Designing a minibinder against maleylacetoacetate isomerase

How does a small helical protein grip a surface that mixes positive charges, aromatic rings and exposed backbone? Charges need partners, nonpolar groups need cover, and backbone that gives up its water needs hydrogen bonds in return. That is the problem posed by this site on maleylacetoacetate isomerase, a zeta-class glutathione S-transferase from Alphaproteobacteria. The structures here are computed, so every effect on binding is a prediction rather than a measurement.

The target sequence is: MKLYGYWRSSASYRVRIALALKNIDYDYVAVNLLKGEHKAADYLAIHPNGLVPTLVTDEGETIVQSLAIMEYLEDVVPAPAILPASATERAHARAIAATIACEAQPFMNLRMQKFLKEEKSFDDAAMSDWLNRFTGAAMAAAEALARKTAGQYCVGDTPSIADCCLAPQWFGAGRFGVDVSKFTKLAEIYEHCIKHPAFEKAHPKNQPDAVSA

The 94-residue starting binder is: SRLRLGSADGADDAELIAKLREARKALEHGQDEVLKVFSEEELRRFLRLAQRALDEDGGQVDPETRARLREYIEDASESLDNVDDLVSLIYFFG

Modelled complex:
Amino acid sequence: MKLYGYWRSSASYRVRIALALKNIDYDYVAVNLLKGEHKAADYLAIHPNGLVPTLVTDEGETIVQSLAIMEYLEDVVPAPAILPASATERAHARAIAATIACEAQPFMNLRMQKFLKEEKSFDDAAMSDWLNRFTGAAMAAAEALARKTAGQYCVGDTPSIADCCLAPQWFGAGRFGVDVSKFTKLAEIYEHCIKHPAFEKAHPKNQPDAVSA
Amino acid sequence: SRLRLGSADGADDAELIAKLREARKALEHGQDEVLKVFSEEELRRFLRLAQRALDEDGGQVDPETRARLREYIEDASESLDNVDDLVSLIYFFG
């Protein structure tokens, strides 16, 4: 299977973690978002949605959206699992993942920030207020949810799609200066995640489009 | 597998190399704001040191990695607004 992504893309990072947790080998294809390669005619001809990540299966099926990709991976490679066994715990993992992917990341992504800075003339103070208001509120919600369900990870003691979303979100919050000082449960979970070999393998610094040692 | 920045020939280069090492630690946690501690002159001096280290490499870096390093140094030299190129170079050299 083939993954189209970008090394510092939060959503691409989620899928890399899921693939690493499942020990799935894949061909990585870099799409440089800062150079606009996702908007280039040759990329749009292959991937008309112009988005990363995109998974292309061995059968040639194109799957978009990191949450959908991770659910697909769970269905086709059920072990090691990235969803809990019980219906209630699965619902909690999905709720945390969706809070991050649908409510936090869209307000801080490259496309949103570029529009606000370049077309709406946001200065640093306005951008900080925007990020802390919207991304910060969603992370506070994820904090509250995780406090009810966490063990070593977001739900219990095994990593799930929630952790696949959390670690990239925490990294992105650091990138863009979102105040995370009050999210102490998420911080504990993040510190545990980054010790896991799969999370290390998926780290942006270890991707081919980063210059790795 | 990493190229090392050359030994500093003055206190300013040694101080810059130490700042880059500390910046790498923060950048591994996504803390891009650490880049604000560098002046434009310091970043351009880093790029010159990185280019010298690449030019003086006796084959320790494979050709694909060498080509990518050269591209990132060129792009960052043209515009320091290419934050991801700088982060990647600091990961490699820092």
């Amino acid at each position: 299977m083939k993954l189209y992504g970008y090394w510092r893309s939060s959503a691409s990072y989620r899928v890399r973690i899921a693939l690493a947790l499942k020990n799935i080998d894949y061909d990585y294809v870099a799409v440089n978002l800062l150079k606009g390669e996702h908007k280039a005619a040759d990329y749009l001809a292959i991937h008309p949605n112009g988005l990363v990540p995109t998974l292309v299966t061995d059968e040639g099926e194109t799957i978009v959206q990191s949450l959908a990709i991770m659910e697909y991976l769970e269905d086709v490679v059920p072990a090691p699992a990235i969803l809990p066994a019980s219906a209630t715990e699965r619902a909690h993992a999905r709720a945390i993942a969706a809070t991050i992917a649908c409510e936090a990341q869209p307000f801080m992504n490259l496309r949103m920030q570029k529009f606000l800075k370049e077309e709406k003339s946001f200065d640093d103070a306005a951008m900080s207020d925007w990020l802390n208001r919207f991304t910060g509120a969603a992370m506070a919600a994820a904090e509250a949810l995780a406090r009810k369900t966490a063990g070593q990870y977001c739900v219990g003691d095994t990593p799930s799609i929630a952790d696949c979303c959390l670690a990239p979100q925490w990294f992105g919050a650091g990138r863009f200066g979102v105040d995370v000082s009050k999210f102490t449960k998420l911080a504990e979970i993040y510190e545990h995640c980054i010790k896991h070999p799969a999370f290390e393998k998926a780290h942006p610094k270890n991707q081919p489009d980063a210059v790795s040692a | 597998s990493r190229l090392r920045l050359g030994s500093a020939d003055g206190a300013d280069d040694a101080e810059l190399i130490a700042k880059l090492r500390e910046a790498r630690k923060a950048l591994e946690h996504g803390q891009d704001e650490v880049l604000k501690v560098f002046s434009e002159e310091e970043l351009r001096r880093f790029l010159r040191l990185a280019q010298r280290a690449l030019d003086e490499d006796g084959g320790q870096v494979d050709p694909e990695t060498r080509a990518r390093l050269r591209e990132y140094i060129e792009d960052a030299s043209e515009s320091l607004d290419n934050v991801d190129d700088l982060v990647s170079l600091i990961y490699f050299f820092g």

The site includes the target's basic R8, K35, R175 and K205, its aromatic Y6 and W7, and its tail from P208 to A213. Each mutant is compared with the working design, the best so far.

1. Binder E28, in helix 1, rests against the target's K205, forms a salt bridge with it, and makes a backbone hydrogen bond to H203. What does the shorter acid of E28D do? The modelled interface improves. Aspartate keeps the bridge and the hydrogen bond, though it no longer lies against the lysine. Perhaps it holds the same charge in place with less flexibility to give up. E28D enters the working design.

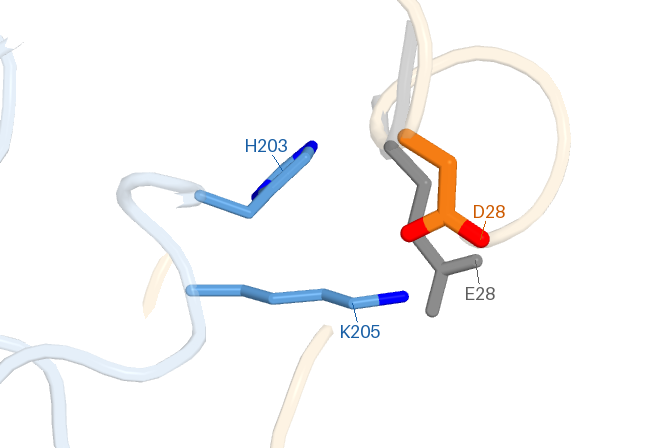
E28D near target H203 and K205, with the old side chain in gray, the new one in orange and target residues in blue. Here and below, any dashes link polar atoms that lie close in one sampled model; the text counts only contacts that most of the models share.

2. In helix 4, binder Y72 covers the target's V211 and hydrogen-bonds to the backbone of D209. How does the purely nonpolar swap Y72L fare? It comes out behind in the prediction. Leucine still meets V211 but cannot make the hydrogen bond. Binder R68 picks up contact with D209, including a bond to its backbone, yet this apparently does not replace what tyrosine supplies.

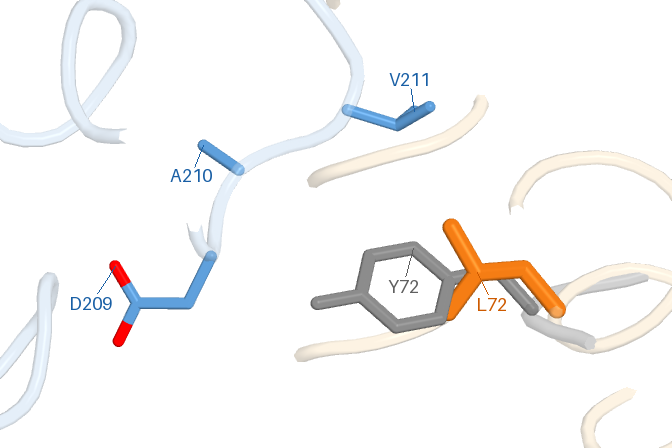
Y72L beside target D209, A210 and V211.

3. Binder R2, in the opening loop, leans on the target's A213. What follows from R2M, which keeps a long chain and removes the charge? Predicted affinity is lower. Methionine finds no lasting partner, and binder D84 loses its packing against target Y6, although binder D28 settles against K205. The lost contacts may account for the cost.

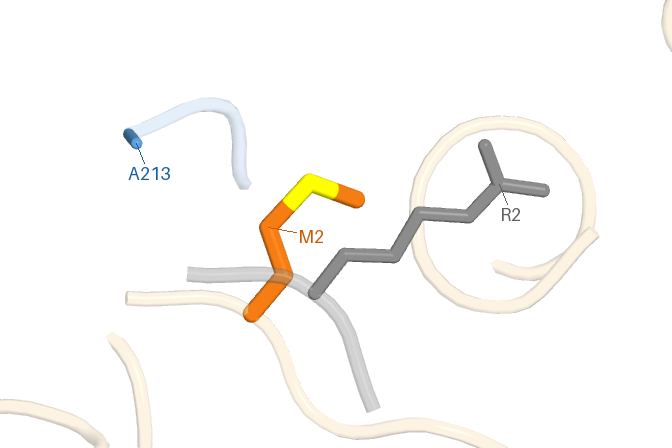
R2M with target A213.

4. Return to binder Y72, with its ring on the target's V211 and its bond to D209. Can the polar amide of Y72Q do that job? The result is a large predicted loss. Glutamine only grazes both residues. Read alongside leucine, this suggests that nonpolar cover for V211 is the basic need, and that tyrosine adds the reach for a hydrogen bond.

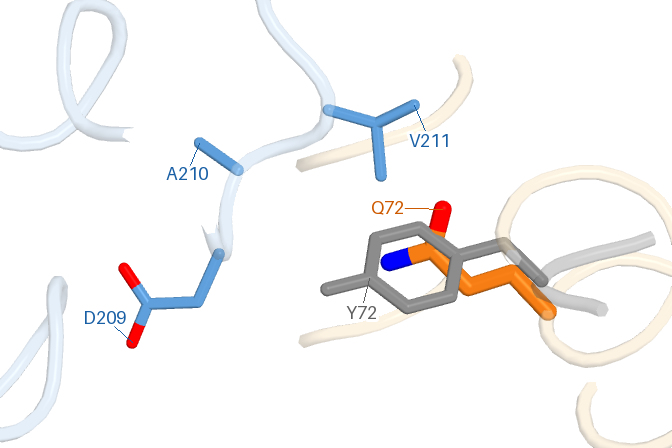
Y72Q alongside target D209, A210 and V211.

5. Binder Y91, in helix 5, lies against the target's W7 and K205. What happens with the larger ring of Y91W? The swap is computed to be unfavorable. Tryptophan keeps both partners and also reaches F171, H203, P204 and S212, while binder D84 gains contact with W7. However, binder R2 leaves A213, R68 loses its bond to the P208 backbone, and S88 no longer rests on W7. The extra bulk probably unsettles the fit elsewhere, so a residue can touch more of the target while the whole design suffers.

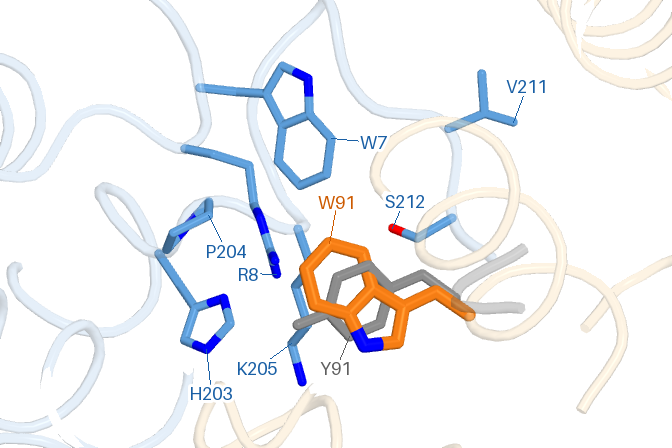
Y91W among target W7, R8, H203, P204, K205, V211 and S212.

6. Binder T65, in helix 4, just brushes the target's V211. Does T65V, trading a hydroxyl for a methyl, matter? The prediction is essentially unchanged. Valine stays at the same fringe, presumably too far out for its nonpolar surface to count. The working design keeps threonine.

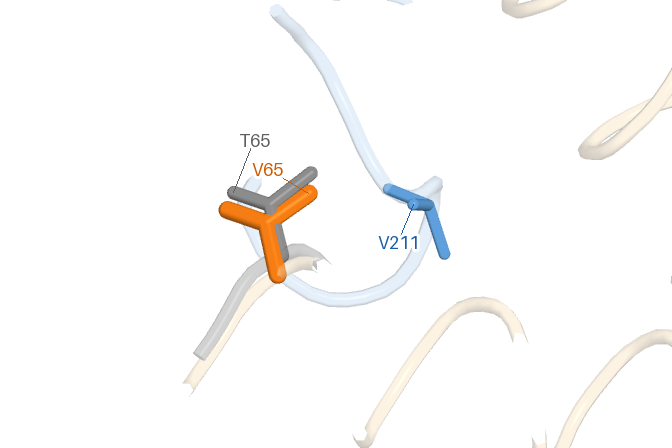
T65V near target V211.

7. Binder V87, in helix 5, sits against the target's W7 and R8. With a ring and a positive charge for neighbors, how does V87D do? The modelled interface deteriorates sharply, and the binder can no longer be placed with confidence. There are no reliable new contacts to read. A likely explanation is that a carboxylate pressed against tryptophan sheds water at a cost the nearby arginine cannot repay.

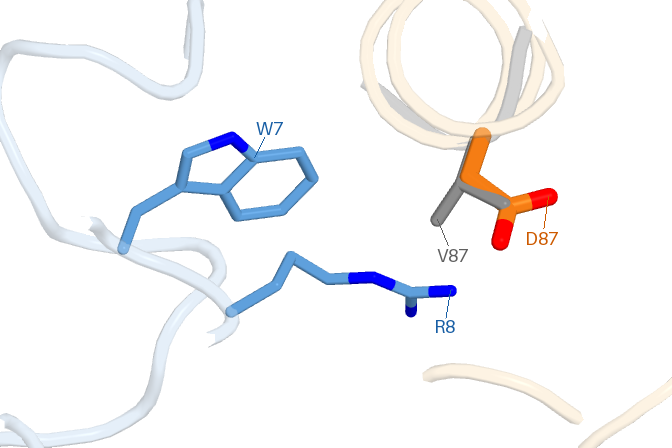
V87D laid onto the earlier design's pose, with target W7 and R8.

8. Next door, binder S88 touches the target's W7 and hydrogen-bonds to the V211 backbone. What comes of S88V? It falls far behind in the prediction, with no trustworthy binding arrangement. Valine removes the hydroxyl and adds a branch close to the helix backbone. Crowding between W7 and the target's tail is plausible, but this mutant alone cannot separate that from the missing bond.

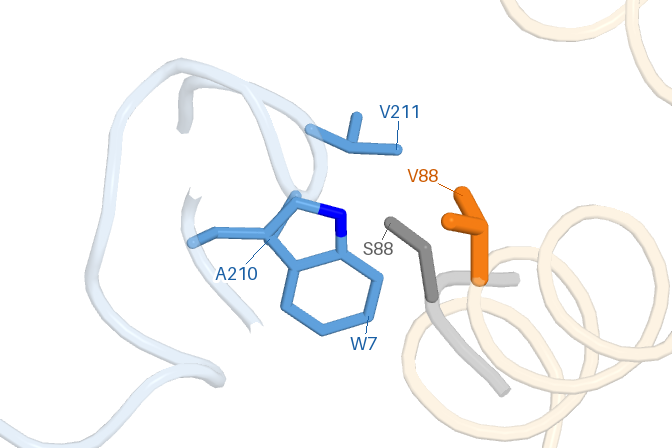
S88V beside target W7, A210 and V211.

9. Binder G30, in a loop, bonds backbone to backbone with the target's R175. Binder D32, in helix 2, forms salt bridges with R8 and R175, and binder Y91 lies on W7 and K205. What if G30Y, D32E and Y91Q arrive together? Predicted affinity is much lower, and the position of the binder becomes uncertain. Replacing glycine could strain the loop, a longer acid could misplace its charge, and glutamine gives up an aromatic face. None can be singled out as the cause.

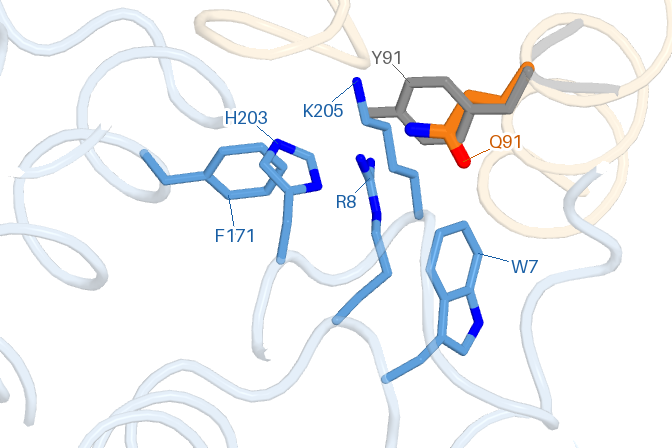
Y91Q laid onto the earlier design's pose, with target W7, R8, F171, H203 and K205.

10. Binder D28 pairs with the target's K205 and bonds through its backbone to H203. What does D28N, similar in shape but neutral, change? It brings a predicted loss. The H203 bond survives, but the salt bridge becomes an ordinary hydrogen bond. Binder R68 gains a bond to the A210 backbone, while D32 loses its bridge to R175, and the R2 contact with A213 and D84 packing on Y6 disappear. Weaker charge pairing is the likely cost.

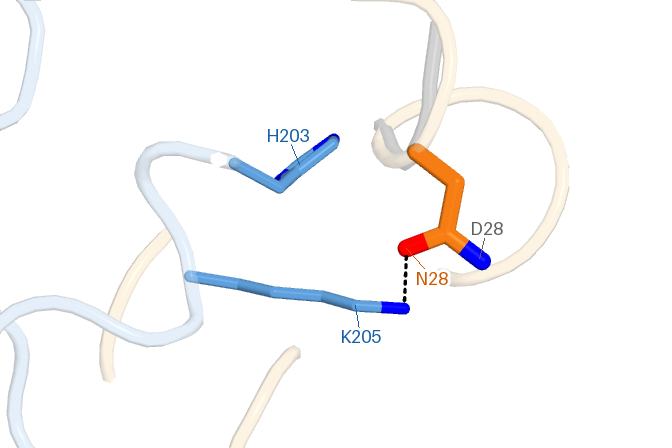
D28N with target H203 and K205.

11. Binder D32 bridges the target's R8 and R175 and also rests against the latter. How does D32P fare on its own? The swap is computed to be strongly unfavorable, leaving no dependable model of the complex. Proline removes the charge facing these arginines and restricts the backbone of helix 2. Either effect could be responsible.

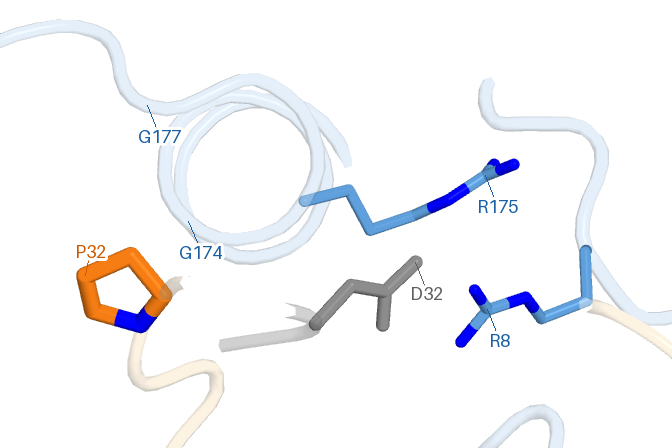
D32P laid onto the earlier design's pose, with target R8, G174, R175 and G177.

12. Binder Q31, in the loop before helix 2, skims the target's G174. What does trimming it with Q31A do? Predicted affinity stays about level. Alanine lightly touches G174 and R175, and binder D84 loses its packing against Y6. The amide seems to contribute little, and the swap is not carried forward.

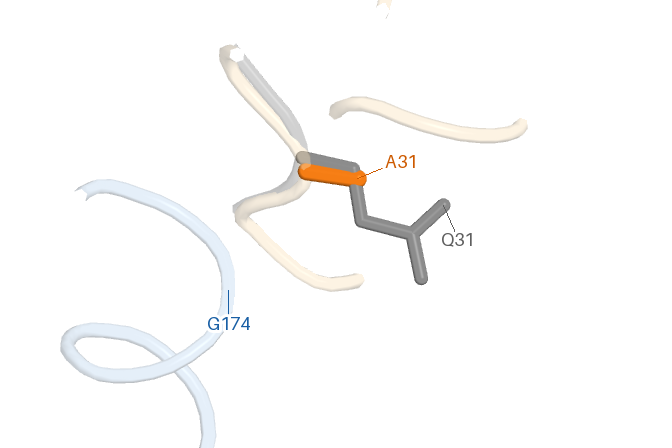
Q31A near target G174.

13. Binder E33, in helix 2, has no persistent contact with the target. What does reversing its charge with E33R do? This mutant comes out ahead in the prediction. Arginine reaches the target's G177, while binder R2 and R68 lose their contacts with A213 and V211, respectively. The long side chain may usefully extend the interface, but no new salt bridge to the target appears, and the contacts explain the result only partly. E33R joins the working design.

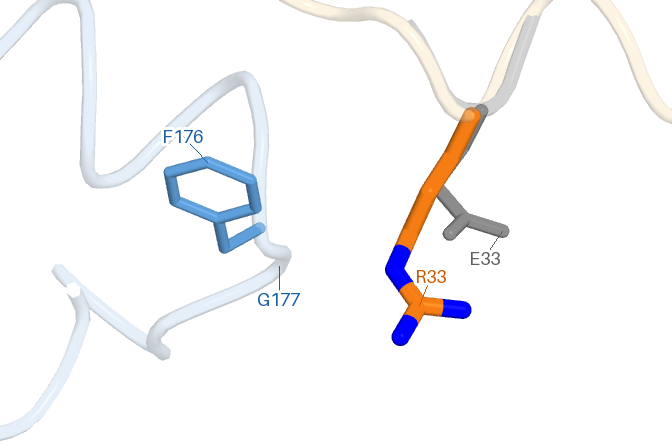
E33R beside target F176 and G177.

14. Binder S1, at the chain's start, and D85, in helix 5, have no regular target partners, whereas S88 touches the target's W7 and bonds to the V211 backbone. What is the combined effect of S1G, D85A and S88A? The modelled interface improves. G1 grazes A213, A85 stays out of contact, and A88 keeps W7 without the hydrogen bond. Binder R68 now lies against D209 and V211. Alanine's preference for helices may help, though no single swap can take the credit. The bond from position 88 is dispensable here, which points toward bulk as valine's problem. All three swaps are kept.

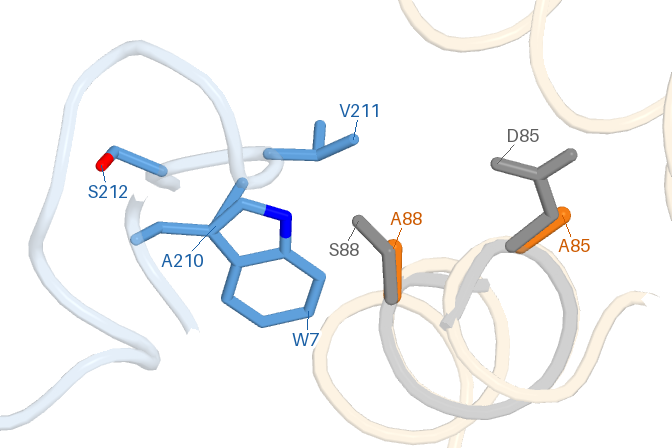
S88A and D85A with target W7, A210, V211 and S212.

15. Consider binder D28 again, with its bridge to the target's K205 and backbone bond to H203. What does D28A do? The outcome is a predicted loss. The backbone bond remains, as it needs no particular side chain, but the bridge goes, as does a hydrogen bond from binder H29 to target Y190. Like asparagine, alanine suggests that the negative charge matters. Aspartate stays.

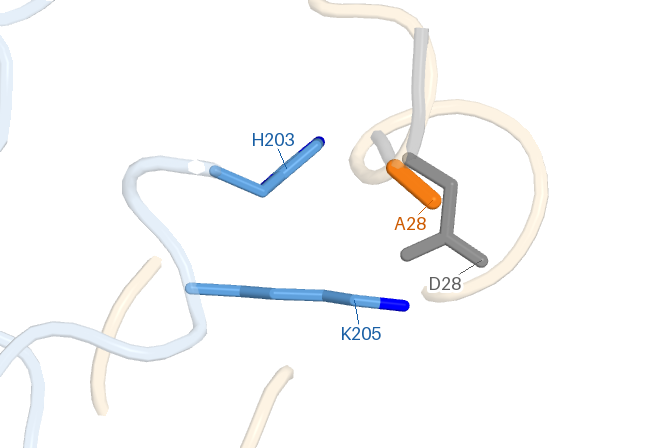
D28A near target H203 and K205.

The best design overall is mutant 14, which carries S1G, E28D, E33R, D85A and S88A. It comes out far ahead of the start in the prediction, with a confidently modelled interface.

Its sequence is: GRLRLGSADGADDAELIAKLREARKALDHGQDRVLKVFSEEELRRFLRLAQRALDEDGGQVDPETRARLREYIEDASESLDNVDALVALIYFFG

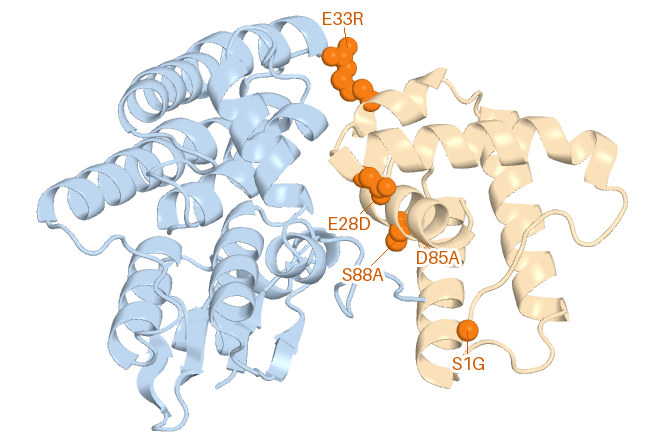
The final complex, with the target in pale blue, the binder in pale orange and side chains that differ from the start as orange spheres.

What, then, does this target want? The predictions favor acids facing its basic residues, especially aspartate at binder position 28 for K205 and at 32 for R8 and R175. In the model, binder D84 also pairs with those arginines, and E71 and D75 with K35, though none of these three is varied. Around the target's W7, the predictions favor nonpolar valine at binder position 87, a small residue at 88 and tyrosine at 91. Along the tail, they favor tyrosine at 72, covering V211 and bonding to the backbone, with support from binder R68, L69 and F92. At the edges, arginine is preferred at binder positions 2 and 33, while 31 and 65 tolerate the swaps tried. They disfavor a neutral residue at 28, proline at 32, an acid at 87, added bulk at 88 or 91, and giving up the tyrosine at 72.